# Editing a nanobody against a Bacteroidota lipocalin-like protein

The target is a lipocalin-like protein from Bacteroidota.

Target sequence: MKILPFVLVLFLFVSCHSKNDITGNWMMHQVLQSGQDVTADHNPHGDRYIIFKADSTFESGGQPFGKNTGKYSYNATEGTLFLDSDTGPEDNSHWKVTLTKDTMHWQGYGSDWADAFEIINVRE

Starting nanobody, numbered sequentially along the chain: DVQLQESGGGLVQAGGSLRLSCAASGSISRFGIMGWWRQAPGKEREFVARIIKMFSLELADSVKGRFTISIDSAENTLALQMNRLKPEDTAVYYCFAKSGRDYWGQGTQVTVSS

The two are predicted to dock like this:
């Protein structure tokens, strides 16, 4: 056998994102506060993002908010996400998450500021 | 200790605009909550605007649609853009930041004449 399909193996390294894997780069597509669309105020330039890393850390940023970092805990079976912000417990949040391949819906719960919010994030 | 310093206050006619800035002596990225409060003569200090850095943006009802709050990480500042100013916006404006404990700036005077 004279031909090695080595180049073909490289093309199988497509980024594979399952319904149970939130790692990667996400853009904030839509924000609702108590059912009202507030996206224009919360993402006026379309540059709000969050990155979930394999080491269980996150980074978020974009205007009008500054960069934020921390640790996260995601339970795919329960659909729950906890963001443990490096800035302290007043910035922590809990979310109910519905995940499809390229879309992640967050519903805030159990924290004073997050409960009113729904966020639609889209994989970049 | 962290020091907060406001700038950008002054005298402006009603309908005008001002931009307040708040510089921190340390990295502004360490604060989970940042915001602006104001105090008119003879009144208690009142809430104007707040960012909780992960996600929450809140404005007092009296300033919604006129004021915008933002963080400029490159300049290490918190900003308050104030548009369509009214005489009742006249006050000393204070920068606020929280990371475990509360930090307050010295205040900057905003005066809106009719």
């Amino acid at each position: 056998m004279k031909i090695l399909p080595f180049v073909l193996v490289l093309f199988l390294f497509v980024s594979c994102h399952s319904k149970n894997d939130i790692t990667g780069n996400w853009m904030m597509h839509q924000v609702l506060q108590s059912g009202q669309d507030v996206t224009a105020d919360h993402n006026p330039h379309g540059d709000r993002y969050i990155i979930f890393k394999a080491d269980s850390t996150f980074e978020s940023g974009g205007q009008p908010f500054g960069k934020n970092t921390g640790k996260y805990s995601y339970n795919a079976t329960e659909g729950t996400l906890f963001l443990d912000s490096d800035t302290g417990p007043e910035d922590n949040s809990h979310w109910k998450v519905t995940l499809t391949k390229d879309t992640m819906h967050w519903q805030g719960y159990g924290s004073d500021w997050a409960d009113a919010f729904e966020i639609i994030n889209v994989r970049e | 200790d962290v020091q907060l310093q406001e700038s950008g206050g002054g005298l402006v006619q009603a309908g005008g605009s001002l931009r307040l800035s708040c510089a921190a002596s340390g990295s502004i990225s360490r604060f989970g909550i940042m915001g602006w409060w104001r105090q008119a003569p003879g009144k208690e200090r009142e809430f104007v605007a707040r960012i909780i850095k992960m996600f929450s943006l809140e404005l007092a009802d009296s300033v919604k649609g006129r004021f915008t709050i933002s963080i400029d990480s490159a300049e290490n500042t918190l900003a308050l853009q104030m548009n369509r100013l009214k005489p009742e916006d006249t006050a000393v404006y204070y920068c606020f930041a929280k990371s475990g404990r509360d930090y307050w700036g010295q205040g900057t005077q905003v005066t809106v004449s009719s």

Every structure here is predicted, and each verdict on binding is computed from those structures, not measured.

Variant 1. Under Arg30Val, predicted binding to the target is about the same. This CDR1 position only grazes the target's Thr87, whether it holds a long, charged arginine or a compact valine, so it probably contributes little. The binder's Leu57 picks up a contact with target Pro64, to no clear benefit. The starting sequence remains the working design.

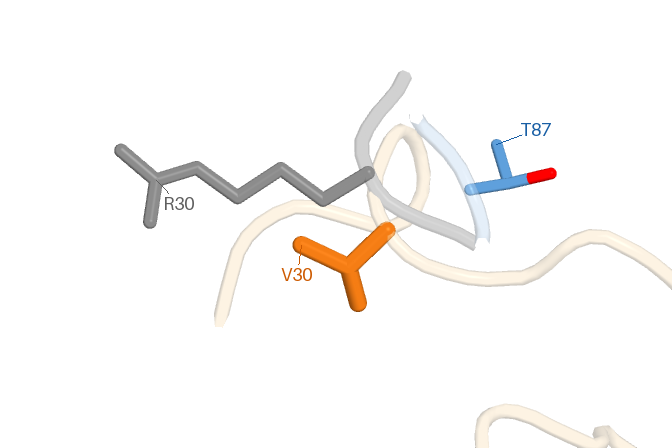
Arg30Val beside target Thr87, with the old side chain in gray, the new one in orange and target residues in blue. Each close-up shows one of several predicted models, with close polar atoms joined by dashes; the discussion ignores those that don't recur across predictions.

Variant 2. Under Met54Lys, predicted affinity for the target goes down sharply. In CDR2, Met54 packs against the target's Phe58, Asn68, Asp91 and Trp113, while its backbone hydrogen-bonds to Arg48 and Asp91. The lysine variant has no reliable placement on the target. Lysine is similar in length to methionine, but its compact charged tip may find no suitable partner here. The edit is dropped.

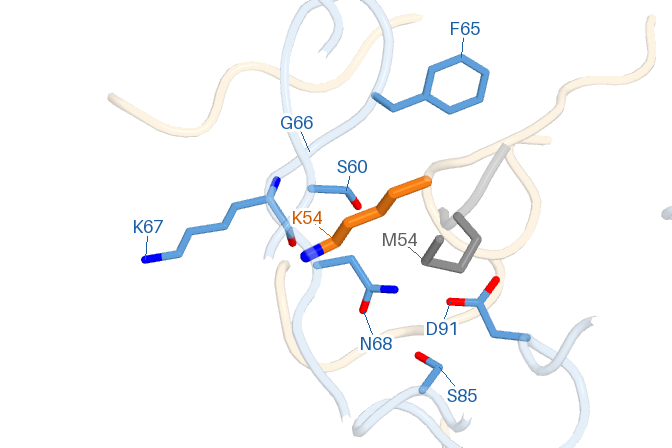
Met54Lys laid onto the earlier design's pose, among target Phe65, Lys67, Asn68 and Asp91.

Variant 3. With Ile52Phe/Lys53Tyr/Phe55Trp, modelled target binding is diminished. In the working design, Ile52 rests on the target's Asp91 and Trp113, Lys53 on Gly66, and Phe55 on Met28, Trp113 and Ile119. The variant cannot be positioned with confidence. Three bulkier aromatic side chains may crowd this stretch of CDR2, though no single edit can be blamed. None is kept.

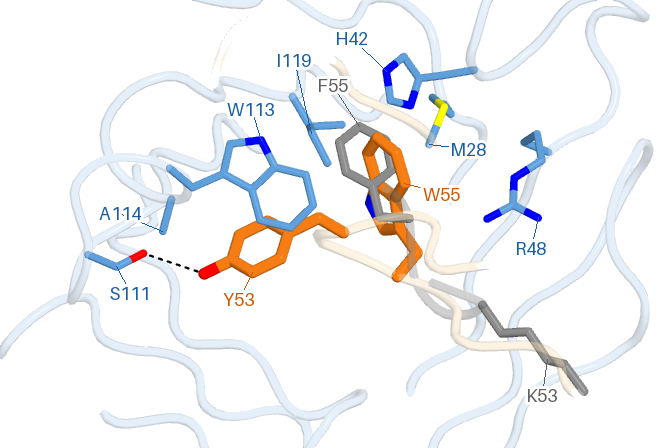
Phe55Trp and Lys53Tyr near target Met28, Arg48, Trp113 and Ile119.

Variant 4. Under Leu57Trp, binding to the target is predicted to be worse. The CDR2 leucine lies against the target's His42 and Phe65, and with tryptophan the docking becomes uncertain. The site may fit a medium aliphatic side chain more readily than a broad, rigid double ring. Leucine stays.

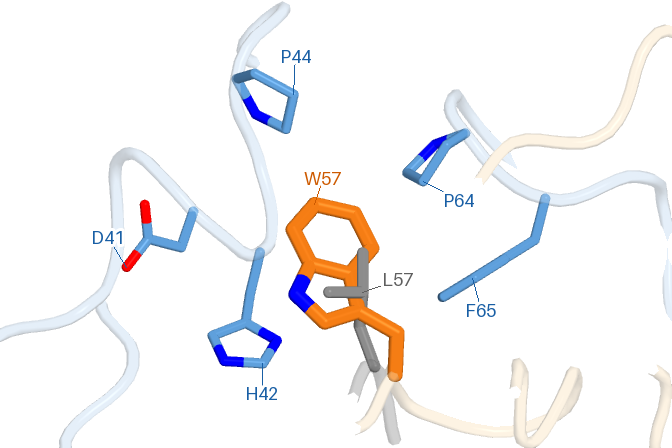
Leu57Trp with target Asp41, His42, Pro64 and Phe65.

Variant 5. Under Ser56Val, computed affinity for the target goes up. Serine at this CDR2 position touches the target's Trp113 and Phe117; valine retains both and adds His42. A branched, nonpolar side chain plausibly suits these rings better than a small hydroxyl-bearing one. Elsewhere, the binder's Phe55 gains target Ile50, and its framework Ile71 loses target Gly66. This variant becomes the working design.

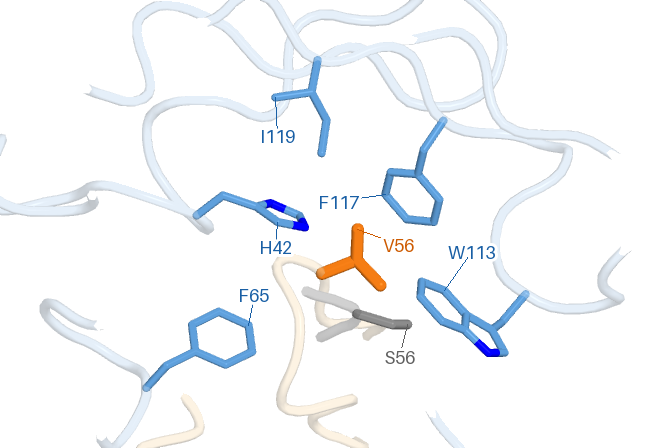
Ser56Val among target His42, Trp113 and Phe117.

Variant 6. With Ile52Pro/Leu59Ile/Ser99Glu, predicted target binding is greatly diminished. Ile52 packs on the target's Asp91 and Trp113, whereas Leu59 in CDR2 only brushes Asp41, and Ser99 in CDR3 brushes Thr87 and Glu90. No dependable complex emerges for the variant. Proline could distort CDR2, and the new glutamate could repel target Glu90, but these possibilities are not separated. All three edits are discarded.

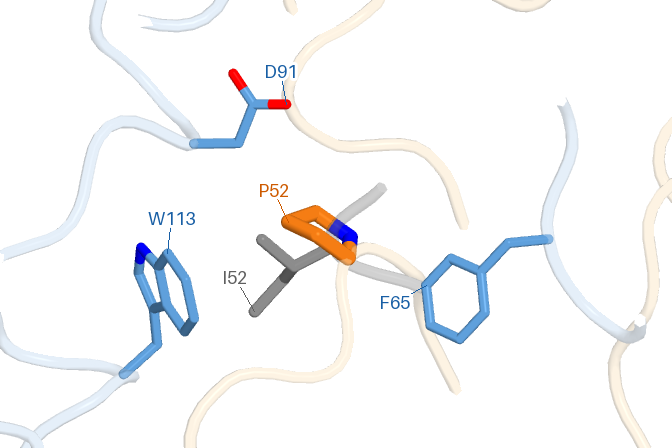
Ile52Pro laid onto the earlier design's pose, near target Phe65, Asp91 and Trp113.

Variant 7. Under Ile51Pro, modelled binding to the target is worse. Both residues pack on the target's Phe65, so the cost seems to fall on their CDR2 neighbours: Ile52 loses target Asp91, and Met54 loses target Phe58 and Leu83. Proline restricts the backbone and may shift the loop. New framework contacts, from Thr68 to the backbone of target Asp41 and from Ile71 to target Phe65, apparently do not compensate. Isoleucine is retained.

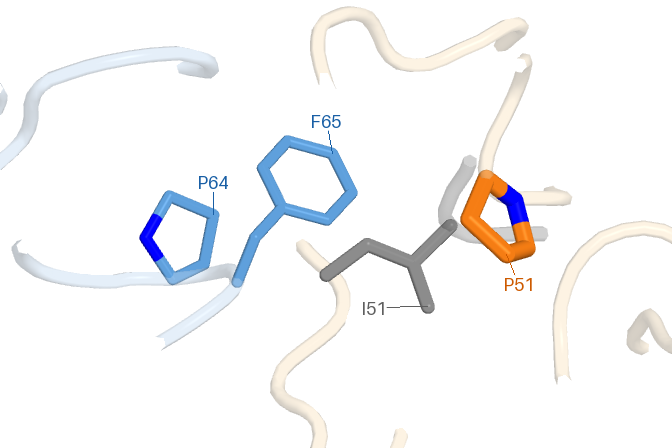
Ile51Pro beside target Pro64 and Phe65.

Variant 8. Under Val56Leu, predicted affinity for the target holds roughly steady. Leucine keeps the target's Trp113 and Phe117 but exchanges His42 for Trp95, which the binder's Phe55 now also reaches. The site seems to accept either aliphatic side chain, with one ring contact standing in for another. The working design keeps valine.

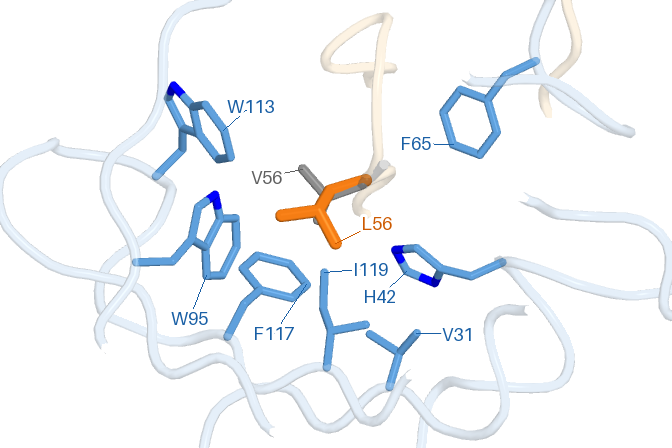
Val56Leu with target His42, Trp95, Trp113 and Phe117.

Variant 9. With Val56Gly, computed target binding is strongly diminished. Valine's packing on the target's His42, Trp113 and Phe117 gives way to glancing contact with His42 and Phe65. The binder's Phe55 also shifts, leaving target Ile50 and Ile119 for Trp95 and Trp113. Taken with the serine and leucine results, this suggests that position 56 needs nonpolar bulk against the aromatic rings; glycine may also loosen the loop. Valine stays.

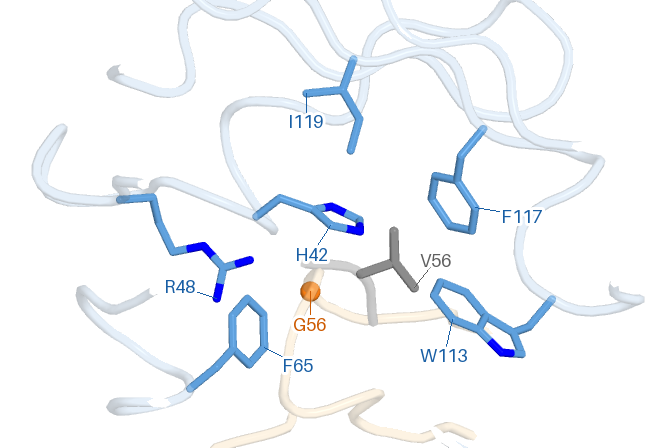
Val56Gly among target His42, Phe65, Trp113 and Phe117.

Variant 10. Under Lys53Leu/Met54Arg/Gly100Lys, binding to the target is predicted to be far better. In the working design, Lys53 only skims the target's Phe65, Asn68, Thr87 and Asp91. Leucine packs on Asp91, Asn92 and Trp113, and its backbone hydrogen-bonds to Asn68. Met54, which by now lies against the target's Phe58, Leu83, Ser85 and Asp91, gives way to an arginine that packs on Asn68 and forms hydrogen bonds through its backbone to Arg48 and through its side chain to the backbone of Lys67. Arginine's broad guanidinium group may satisfy backbone oxygens in a way that lysine could not in variant 2, although the surrounding sequence also differs.

In CDR3, Gly100 had a backbone hydrogen bond to target Glu90, while Lys100 has no lasting contact. The binder's Ile33 and Lys98 also leave Glu90, and Ile52 leaves target Asp91, while Phe55 gains target Trp95. A better-seated CDR2 seems to outweigh these losses, but the gain cannot be assigned to one edit. All three enter the working design.

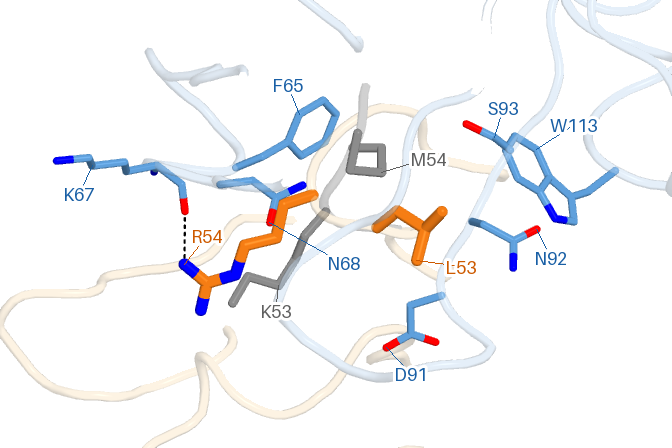
Met54Arg and Lys53Leu with target Lys67, Asn68, Asp91, Asn92 and Trp113.

Variant 11. Under Arg54Trp, expected affinity for the target goes down steeply. Arginine links the target's Arg48, Lys67 and Asn68, whereas the tryptophan variant has no trustworthy docked position. Methionine and arginine are both long and flexible, and a rigid indole may be unable to follow their path. Flexibility alone is evidently not enough, given the lysine result. Arginine stays.

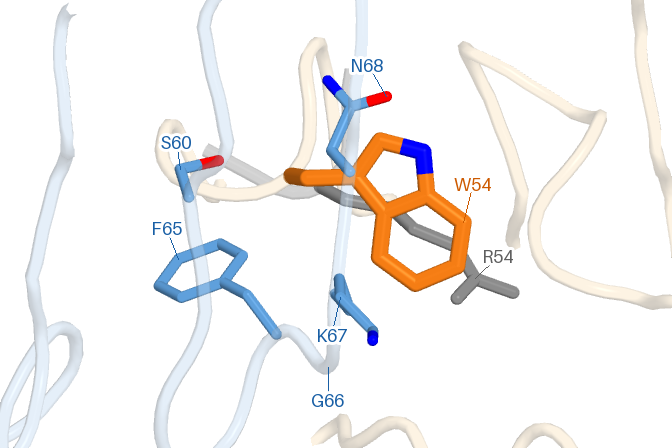
Arg54Trp near target Phe65, Gly66, Lys67 and Asn68.

Variant 12. With Ser29Gly/Gly32Glu/Leu57Thr, predicted target binding is much diminished. In CDR1, Ser29 lightly touches the target's Thr87, and Gly32 grazes Thr87 and Asp91. Leu57 now packs on the target's Asp41, His42 and Phe65, with a backbone hydrogen bond to His42. The variant's placement is unresolved. Threonine offers less nonpolar surface, and glutamate brings negative charge near target Asp91; either could contribute. The working design is unchanged.

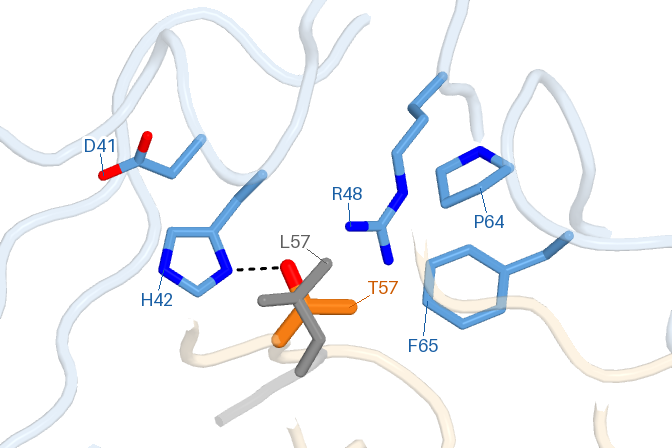
Leu57Thr beside target Asp41, His42 and Phe65.

Variant 13. Under Glu58Lys, computed binding to the target is far worse. The CDR2 glutamate packs on the target's Phe117, and with lysine no convincing complex forms in the model. That contact does not explain so large a loss, although the charge reversal might disturb the loop or its approach to the target. Glutamate is kept.

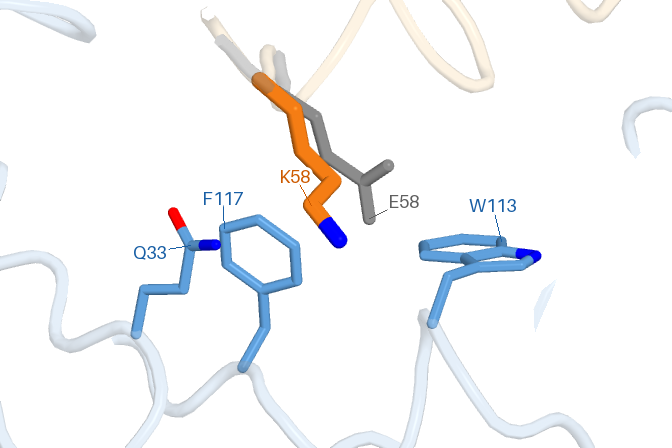
Glu58Lys with target Gln33, Trp113 and Phe117.

Variant 14. Under Leu57Asn, predicted affinity for the target goes down markedly. Leucine's contacts with the target's Asp41, His42 and Phe65 are replaced by an uncertain arrangement. Asparagine is close to leucine in size and branching, which points to polarity as the likely difficulty: an amide is a poor substitute for hydrocarbon against Phe65. The edit is set aside.

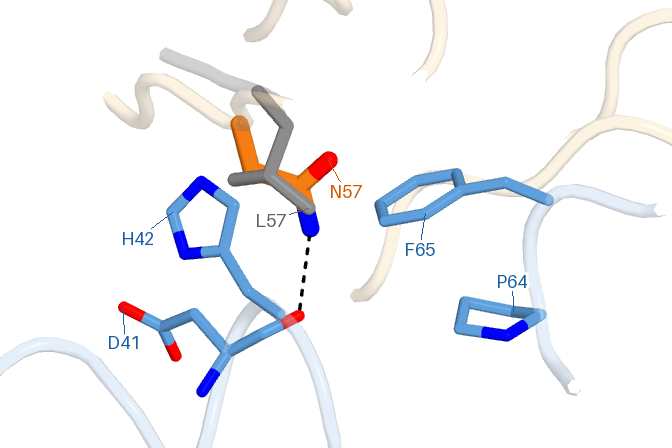
Leu57Asn among target Asp41, His42, Pro64 and Phe65.

Variant 15. With Leu57Asp, modelled target binding is severely diminished. The variant again lacks a reliable placement. Aspartate removes the nonpolar surface that leucine presents to the target's His42 and Phe65, and would put a negative charge near target Asp41. Since neutral asparagine also fares badly, repulsion is unlikely to be the whole cause. Leucine remains.

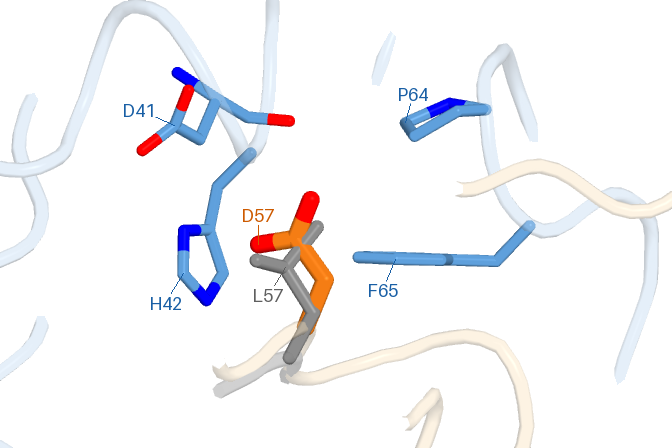
Leu57Asp laid onto the earlier design's pose, beside target Asp41, His42 and Phe65.

Variant 16. Under Phe55Leu, binding to the target is predicted to be better. Both side chains pack on the target's Trp95, Trp106 and Ile119, so a change of partners does not account for the gain. The smaller, more flexible leucine may settle more easily into this hydrophobic site on the target's strands. This variant becomes the working design.

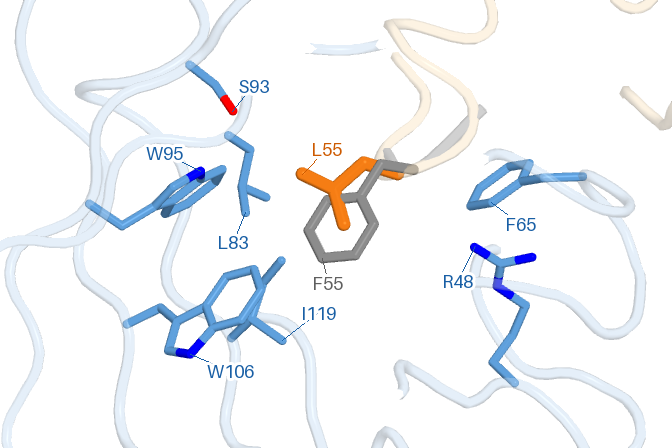
Phe55Leu with target Trp95, Trp106 and Ile119.

Variant 17. Under Leu53Met/Leu55Tyr/Leu59Ile, computed affinity for the target goes down a long way. Met53 keeps the backbone hydrogen bond to target Asn68 and the contact with Asp91, but trades Asn92 and Trp113 for Leu83. Tyr55 retains the target's Trp106 and Ile119, loses Trp95, reaches Met28 and Ser60, and hydrogen-bonds to Asn121. Ile59 loses leucine's faint contact with target Asp41. The binder's Lys98 regains target Glu90, but Arg54 loses its bond to the backbone of target Lys67. The new contacts may come at the cost of displacing CDR2, though the responsible edit is unknown. None is carried forward.

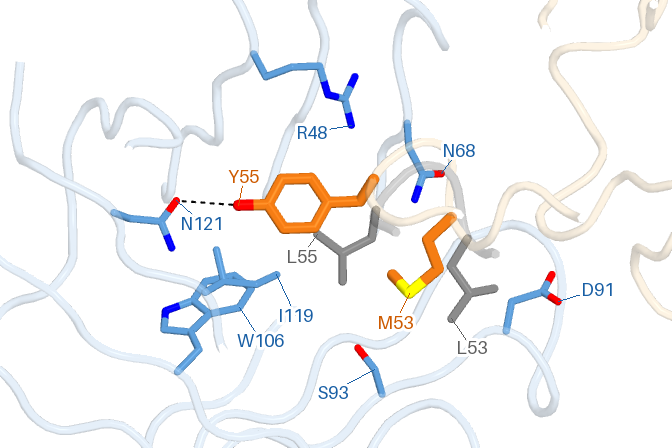
Leu55Tyr and Leu53Met near target Asn68, Asp91, Trp106, Ile119 and Asn121.

Variant 18. With Leu57Glu, predicted target binding is heavily diminished, and the docking is ambiguous. Glutamate reaches farther than aspartate, but still brings a carboxylate to where leucine meets the target's Asp41, His42 and Phe65. Together with the other edits here, this suggests a site that needs both nonpolar character and moderate size. Leucine is retained.

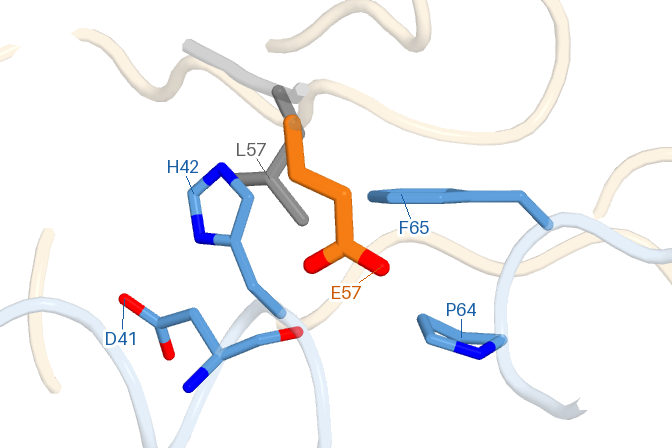
Leu57Glu laid onto the earlier design's pose, with target Asp41, His42, Pro64 and Phe65.

Variant 19. Under Gly32Val/Leu55Tyr/Leu59Phe, modelled binding to the target is far worse. Gly32 grazes the target's Thr87 and Asp91, Leu55 sits against Trp95, Trp106 and Ile119, and Leu59 brushes Asp41. Every edit adds bulk, and the variant cannot be placed with confidence. Tyr55 also appears in variant 17, which makes it a suspect, but it is never tested alone. The edits are discarded.

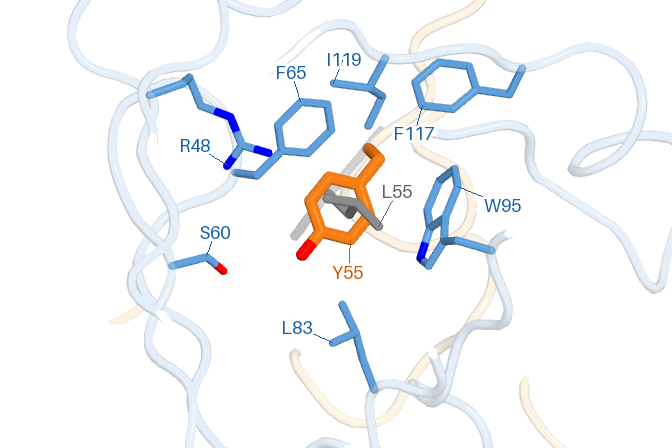
Leu55Tyr among target Phe65, Trp95, Phe117 and Ile119.

The best design overall is variant 16, which carries Lys53Leu/Met54Arg/Phe55Leu/Ser56Val/Gly100Lys. Its predicted binding is far better than that of the starting nanobody, and its interface is modelled with confidence.

Final sequence: DVQLQESGGGLVQAGGSLRLSCAASGSISRFGIMGWWRQAPGKEREFVARIILRLVLELADSVKGRFTISIDSAENTLALQMNRLKPEDTAVYYCFAKSKRDYWGQGTQVTVSS

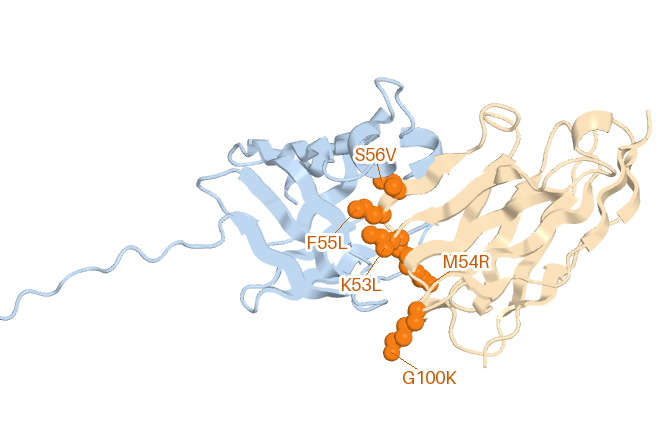
The whole final complex, with the target in pale blue, the binder in pale orange and the side chains that differ from the start as orange spheres.

For this target, the predictions favor an interface carried by CDR2 positions 51 to 58, most of them aliphatic. Ile51 rests on the target's Phe65, and Ile52 and Leu53 on Trp113. Position 55 prefers leucine to phenylalanine against target Trp95, Trp106 and Ile119. Position 56 takes valine or leucine against target Trp113 and Phe117, and position 57 favors leucine against target His42 and Phe65.

The favored design supports this packing with hydrogen bonds, from the backbones of Leu53, Arg54 and Leu57 to the target's Asn68, Arg48 and His42 respectively, and from the Arg54 side chain to the backbone of target Phe65 and Lys67. Glu58, beside target Phe117, is worth keeping. In the framework, Ser70 packs on target Pro64, and Ile71 pairs with it backbone to backbone. Contacts from CDR1 and CDR3 to target Glu90 appear dispensable.

The predictions argue against proline at binder position 51, lysine or tryptophan at 54, glycine at 56, tryptophan or polar and acidic side chains at 57, and lysine at 58. Tyrosine and tryptophan at 55 also warrant caution, although they appear only alongside other edits.